Design review of a minibinder against a mycobacterial exonuclease domain

The target is an exonuclease domain-containing protein from Mycobacteriaceae: MAPERQAELVFVDTECTGLRPDDEIWEFAGLRRYADGSSSWLHILVEHDEMRAATGLPEPFRSQYLARRGSPQQRWSRRKAGIAIAEFLGGDAVMVGAVPTFDSLHLTRLLRHYGILAPHLYAVIDVEALAAGYLAATGQRVQIPLNGEQLSRELGVDPSGYQRHTAVGDVQWVCALYDRIMAQTRVIS

The starting binder has 64 residues: MIYKVEIYVTVGGERIPVEVHVQFVDDDDDPQFQSVYYKHNDKWYLLTLWASLNDDGELEVEIQ

Modelled complex:
Amino acid sequence: MAPERQAELVFVDTECTGLRPDDEIWEFAGLRRYADGSSSWLHILVEHDEMRAATGLPEPFRSQYLARRGSPQQRWSRRKAGIAIAEFLGGDAVMVGAVPTFDSLHLTRLLRHYGILAPHLYAVIDVEALAAGYLAATGQRVQIPLNGEQLSRELGVDPSGYQRHTAVGDVQWVCALYDRIMAQTRVIS
Amino acid sequence: MIYKVEIYVTVGGERIPVEVHVQFVDDDDDPQFQSVYYKHNDKWYLLTLWASLNDDGELEVEIQ
Repeated sequence: MAPERQAELVFVDTECTGLRPDDEIWEFAGLRRYADGSSSWLHILVEHDEMRAATGLPEPFRSQYLARRGSPQQRWSRRKAGIAIAEFLGGDAVMVGAVPTFDSLHLTRLLRHYGILAPHLYAVIDVEALAAGYLAATGQRVQIPLNGEQLSRELGVDPSGYQRHTAVGDVQWVCALYDRIMAQTRVIS
Repeated sequence: MIYKVEIYVTVGGERIPVEVHVQFVDDDDDPQFQSVYYKHNDKWYLLTLWASLNDDGELEVEIQ
């Protein structure tokens, strides 16, 4: 019998024009680990309401948005972005993120608006919850609400080594934190 | 559609071939801008490019 099959993982972060229900994604980054051991990134800028972001985002998110939003020519239309993202997330991949229900909600809204077949966005791993669960099981005190950077430091993954609050930096951070936690679990077998 | 594209980059004065994965949605005449990544010595490196299809349906990239 072949070795047990591993689900593909996709580490995802979105940057949105704000936290309101009608805010929209302006940047998507994802890193997918395929079953054959290869990896691939998708990193795109998306058409959006610039005024909404420029006036509604608190610092430091507003300054980062203004610096990284790109030109209108560099942005994918909402529909094309949805097609590309749905294809990238497709199949049996499990989405991994920090508070990934936020990303799943906004991605689902984008895809449904354009009638795009949505991948399995409900099958998610919250790396902050995973970290909290691991630390609690080893006898560490865990505070609610969760502080992802504090949890990361306690696990030896320094958040200052990543460009936090950028889509790509947060994907890299989430990936590193996930890998650290899963490395610890191999000792238990 | 994801295309596997070979490009050459300069590392330490040496030109080496690397593979990048380029996303392209084939329903548009305009070039598509994106960030692509290649891996070298277990680290990811960023490039930006514009992708388009030529008259033969083959992907062409212009590194920015």

The site combines target strands around S39 to I44, a helical surface including K80, I83, A84 and E87, and the loop residue W76. Binder strand 3 pairs with the target backbone through S35 and target H43, while binder Y37 lies against target W41, H43 and V168. Binder Q23, V25 and Q32 gather around target W76. All structures and outcomes here are computed predictions, untested by experiment.

The first variant, V36H, changes a strand 3 valine that has no steady target contact. It ranks worse than the start. The histidine only grazes target W41, and although contacts appear elsewhere, binder W44 loses its packing on target S39 and W41, which may explain the loss.

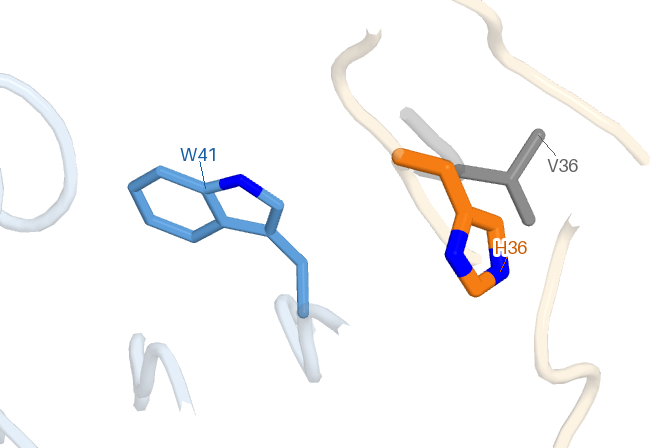
V36H beside target W41, with the old side chain in gray, the new one in orange and the target in blue. Dashes in these pictures mark polar contacts in a single prediction; the text follows the consensus of the predictions, so the two can differ.

H21F replaces a strand 2 histidine that rests on target S40 and hydrogen bonds to it. The result is a predicted loss. No reliable pose emerges, but phenylalanine cannot supply that hydrogen bond.

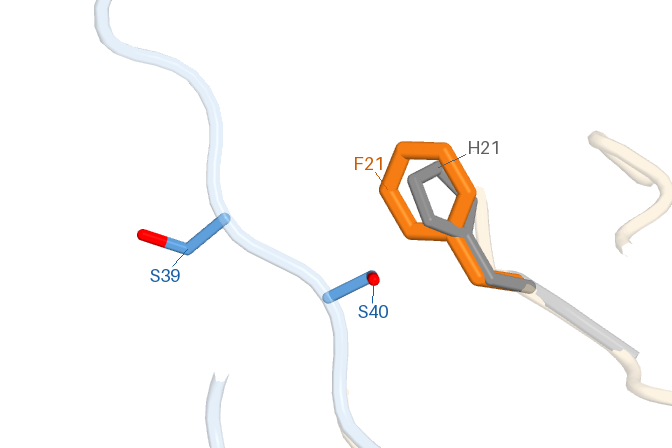
H21F with target S39 and S40.

D28E+Q32R alters a loop aspartate that forms a salt bridge with target K80 and a strand 3 glutamine that lies on target W76. This variant is predicted to bind far worse, and its placement is uncertain. Arginine might be repelled by K80, or the longer acid might fit poorly.

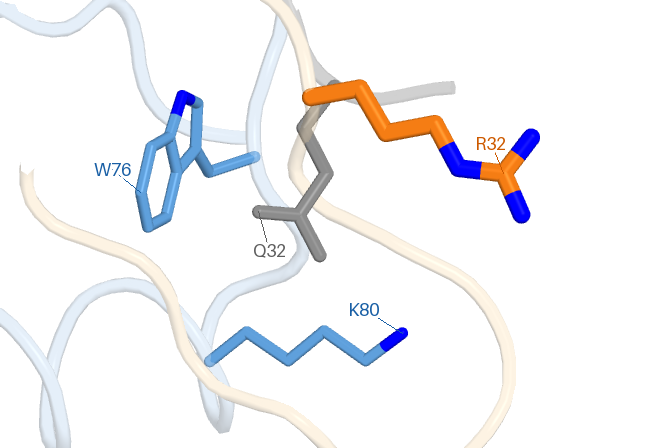
Q32R with target W76 and K80.

H21Y puts tyrosine in place of the histidine bonded to target S40. It is expected to be a weaker binder than the start. There is no dependable pose to inspect, though the hydroxyl on a larger ring probably cannot reproduce histidine's bonding geometry.

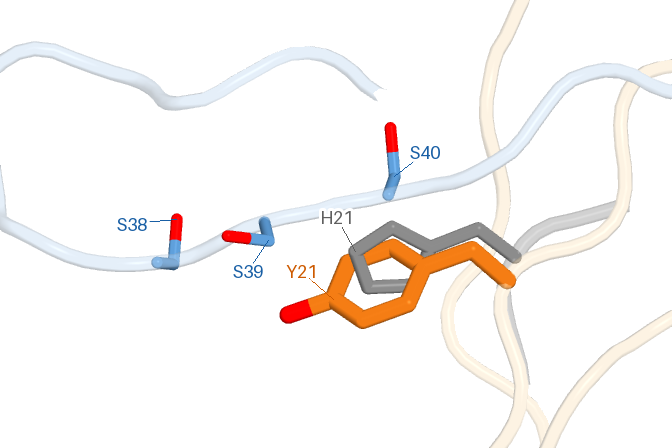
H21Y with target S38, S39 and S40.

D28N+F33V changes the partner of target K80 along with a strand 3 phenylalanine, which touches target Q74 and bonds through its backbone to target W76. The predicted loss is large, and the binding mode is unresolved. Removing either the charge or the aromatic ring could be responsible.

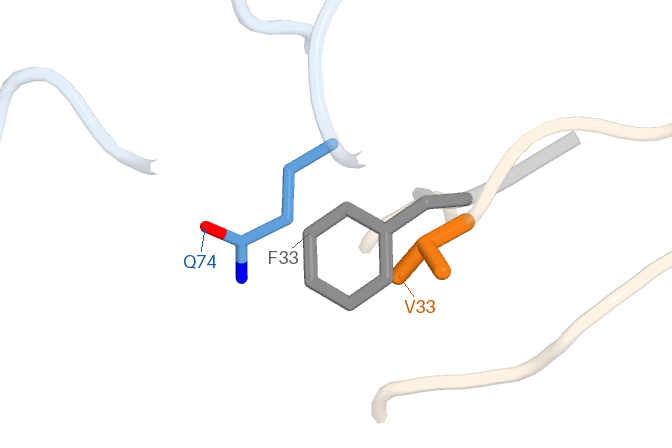
F33V with target Q74.

Q32L exchanges the glutamine lying on target W76 for leucine. It brings a predicted gain and becomes the running best. Leucine touches the same tryptophan, so the benefit probably comes from a nonpolar side chain suiting the indole ring better than an amide does.

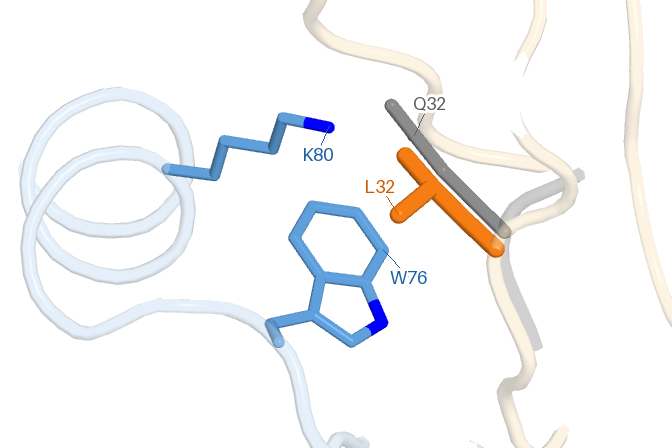
Q32L with target W76 and K80.

H21F, now on the Q32L background, again replaces the histidine bonded to target S40. It ranks far worse than the running best. The phenyl ring still rests on S40 but makes no hydrogen bond, suggesting that packing alone is insufficient here.

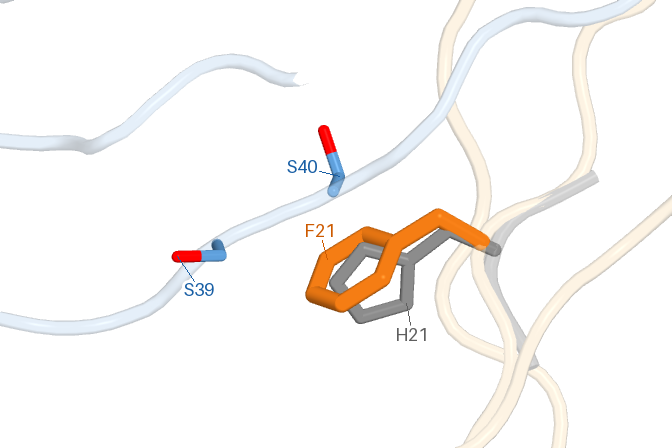
H21F near target S39 and S40.

D28P substitutes proline for the loop aspartate paired with target K80. A much weaker binder is expected. Proline holds no steady target contact, and both the missing salt bridge and a constrained loop backbone may contribute.

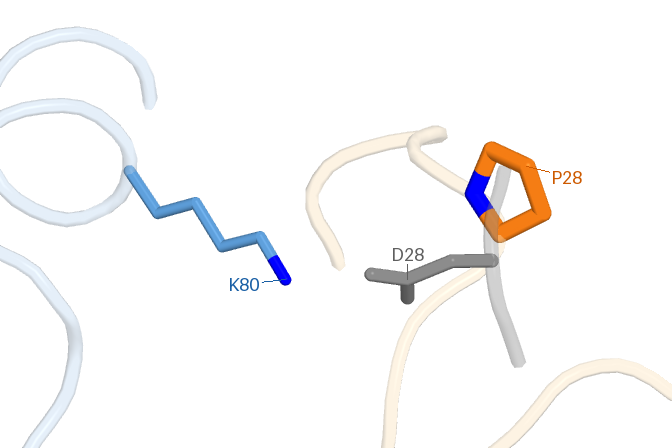
D28P with target K80.

Q23P+L32Q changes a strand 2 glutamine touching target L42 and W76, and returns the leucine on W76 to glutamine. The pair is predicted to bind worse. Binder P23 keeps only L42, while Q32 touches W76 and hydrogen bonds to target K80. Binder S35 loses its backbone pairing with target H43, and binder W50 leaves target Q74. Proline may distort the sheet, but the reversal also undoes an earlier gain.

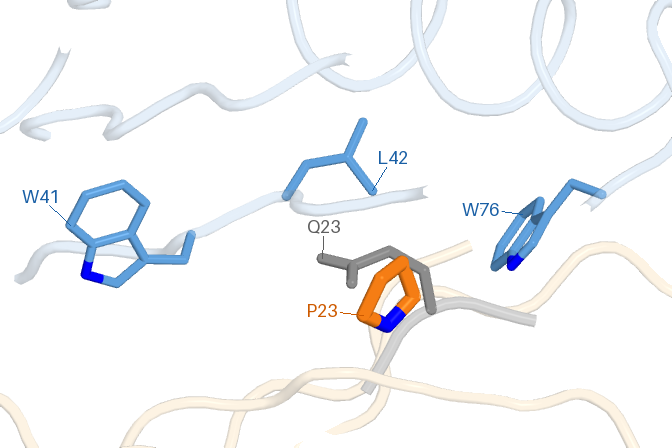
Q23P with target W41, L42 and W76.

F33V+Q34E alters neighbors in strand 3: the phenylalanine contacts target Q74 and W76, and the glutamine leans on W76. The variant ranks far worse and cannot be placed with confidence. Both variants containing F33V fare badly, which hints that the ring matters, although a new charge beside W76 could also be costly.

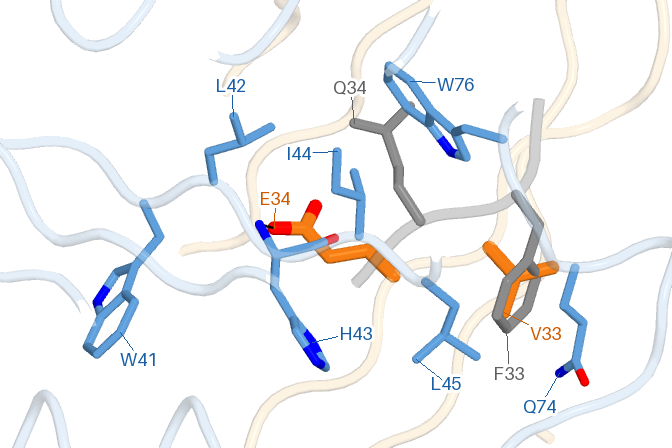
F33V+Q34E with target W41 to L45, Q74 and W76.

D26S+Q64P changes a loop aspartate with no steady target contact and the terminal glutamine, which just brushes target Q74. A large predicted loss follows. Neither new residue engages the target, and the contacts do not explain a drop of this size.

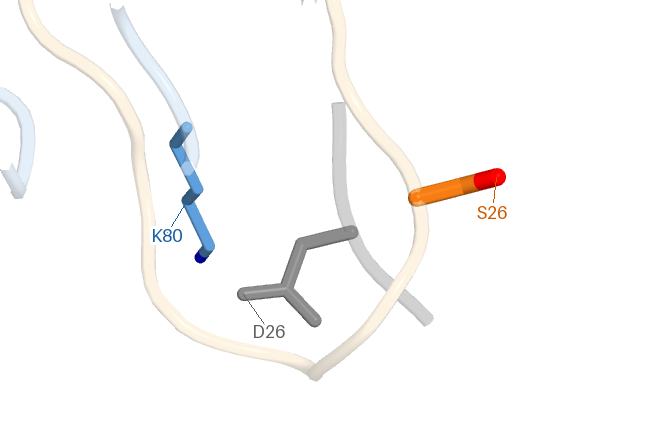
D26S with target K80.

Q23M+F33Y replaces the glutamine on target L42 and W76 and the phenylalanine on target Q74. It is expected to be a stronger binder, and both substitutions join Q32L in the running best. Methionine reaches target A84 as well as L42 and W76, while tyrosine keeps the Q74 contact and the backbone bond to W76. A flexible nonpolar chain plausibly suits that hydrophobic patch, but neither substitution is tested alone.

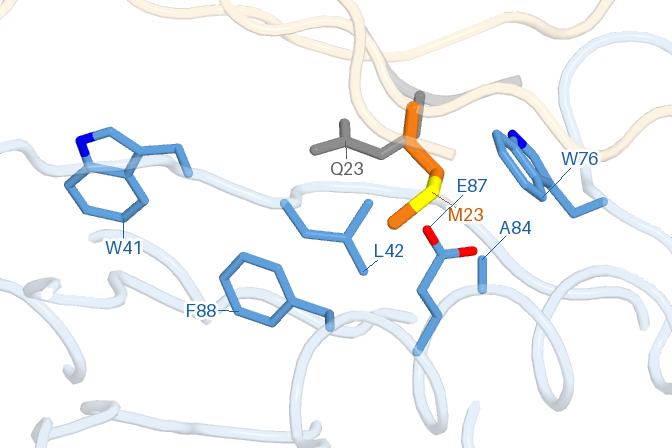
Q23M among target W41, L42, W76, A84, E87 and F88.

S35Q lengthens the serine that touches target H43 and pairs with its backbone. The ranking is essentially unchanged, so serine stays. Glutamine also touches H43 and bonds to its backbone, and binder V25 picks up target K80. The position seems to have room for a longer polar side chain without profiting from it.

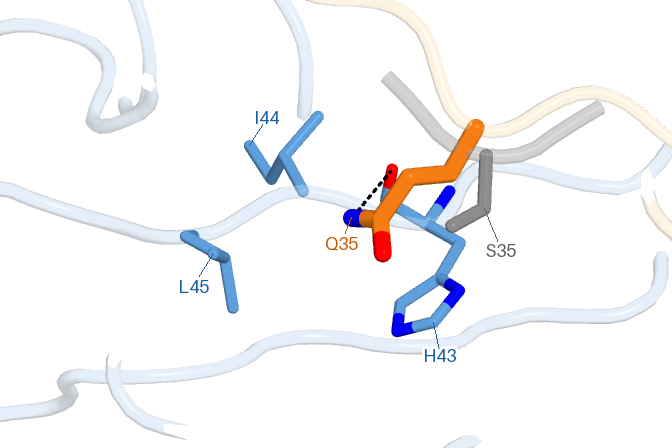
S35Q with target H43, I44 and L45.

H21F+Y38F changes the histidine, which now bonds to the backbone of target S39 as well as to S40, and a strand 3 tyrosine with no steady target contact. It is predicted to bind far worse. Binder F21 retains only packing on S40, and F38 stays unengaged. A new bond from binder S35 to target H43 apparently does not compensate, and the earlier H21F results point to the missing histidine.

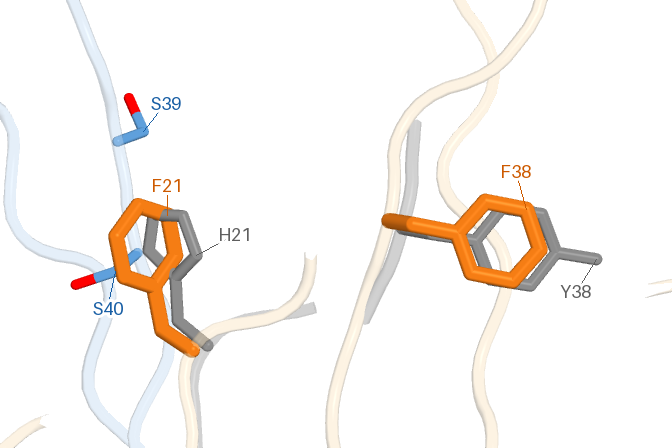
H21F+Y38F with target S39 and S40.

F24P+V36H alters residues in strands 2 and 3, neither in steady contact with the target. The outcome is a large predicted loss with no trustworthy pose. V36H was already unfavorable alone, and proline may add damage by removing a backbone hydrogen bond donor from a strand.

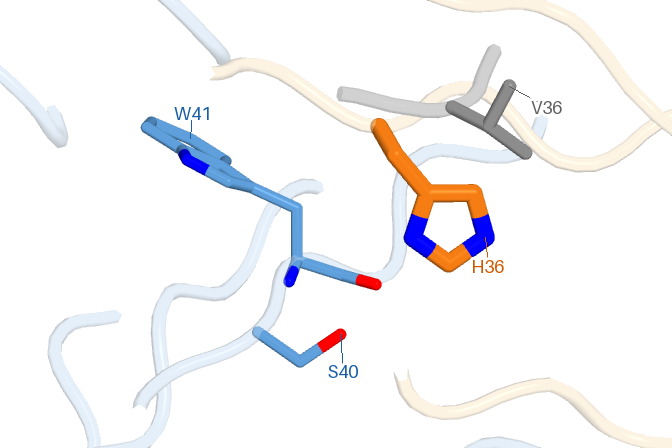
V36H with target S40 and W41.

H21F+F24P replaces the histidine bonded to target S39 and S40 together with the noncontacting phenylalanine in the same strand. It ranks far worse. The pose is uncertain, so lost polar bonds and a disturbed strand are only likely explanations.

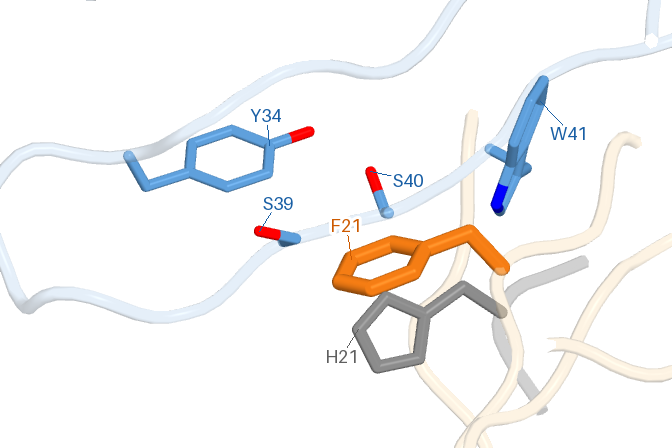
H21F with target Y34, S39, S40 and W41.

I2P changes a strand 1 isoleucine that lightly touches target Y34, E87 and F88. The variant is expected to be a much weaker binder. Proline makes no steady contact and the binder shifts: its M23 moves from target W76 and A84 to S40 and F88, and its V25 leaves target I83. The isoleucine may help hold the sheet in position.

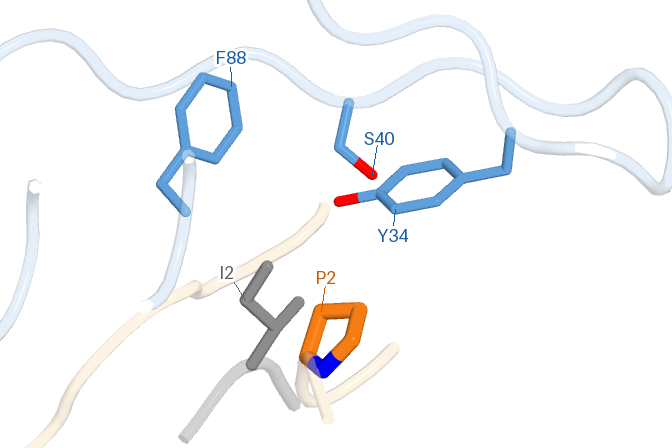
I2P with target Y34, S40 and F88.

E19D shortens a strand 2 glutamate that has no steady target contact. This gives a predicted loss. Aspartate is equally unengaged, yet nearby binder H21 loses its hydrogen bonds to target S39 and S40. Aspartate's lower preference for strands may disturb how the histidine is presented.

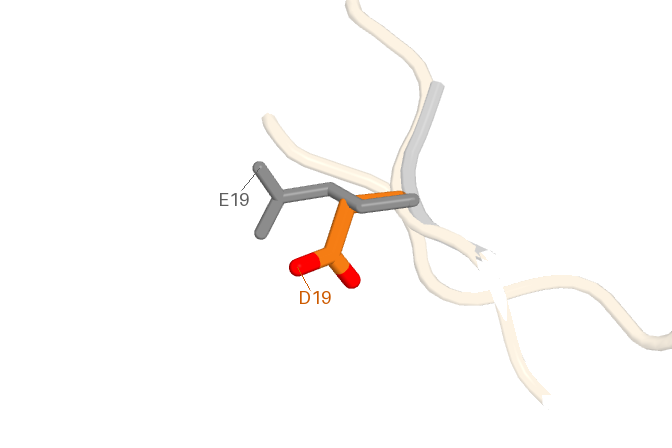
E19D, with no target residue close enough to be drawn.

The best design overall is Q23M+Q32L+F33Y, which ranks far better than the start and has a confidently predicted interface: MIYKVEIYVTVGGERIPVEVHVMFVDDDDDPLYQSVYYKHNDKWYLLTLWASLNDDGELEVEIQ

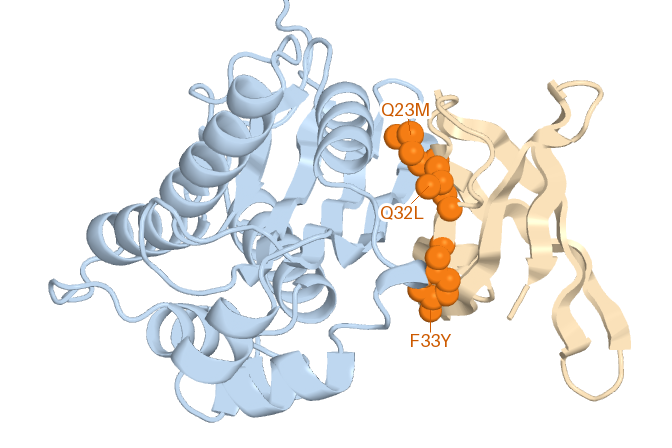
The final complex, with the target in pale blue, the binder in pale orange and the side chains that differ from the start as orange spheres.

The predictions favor a binder that covers target W76 and the adjoining L42 and A84 with nonpolar side chains. Leucine at binder position 32 has the most direct support, while methionine at 23 and tyrosine at 33 are supported as a pair. They also favor two polar anchors: histidine at 21, hydrogen bonded to target S39 and S40, and aspartate at 28 opposite target K80, though the aspartate's charge is never tested cleanly.

Along the target strand, binder position 35 bonds to the H43 backbone with either serine or glutamine. The modelled interface also rests on binder Y37 and W44 around target W41, binder W50 on target Q73 and Q74, binder V25 on target I83 and A84, and binder D27 paired with target R79, none of which is varied. The predictions argue against phenylalanine or tyrosine at 21, histidine at 36, aspartate at 19 and, less certainly, valine at 33. They also disfavor proline in strands 1 and 2 or at loop position 28, even where the residue replaced hardly meets the target.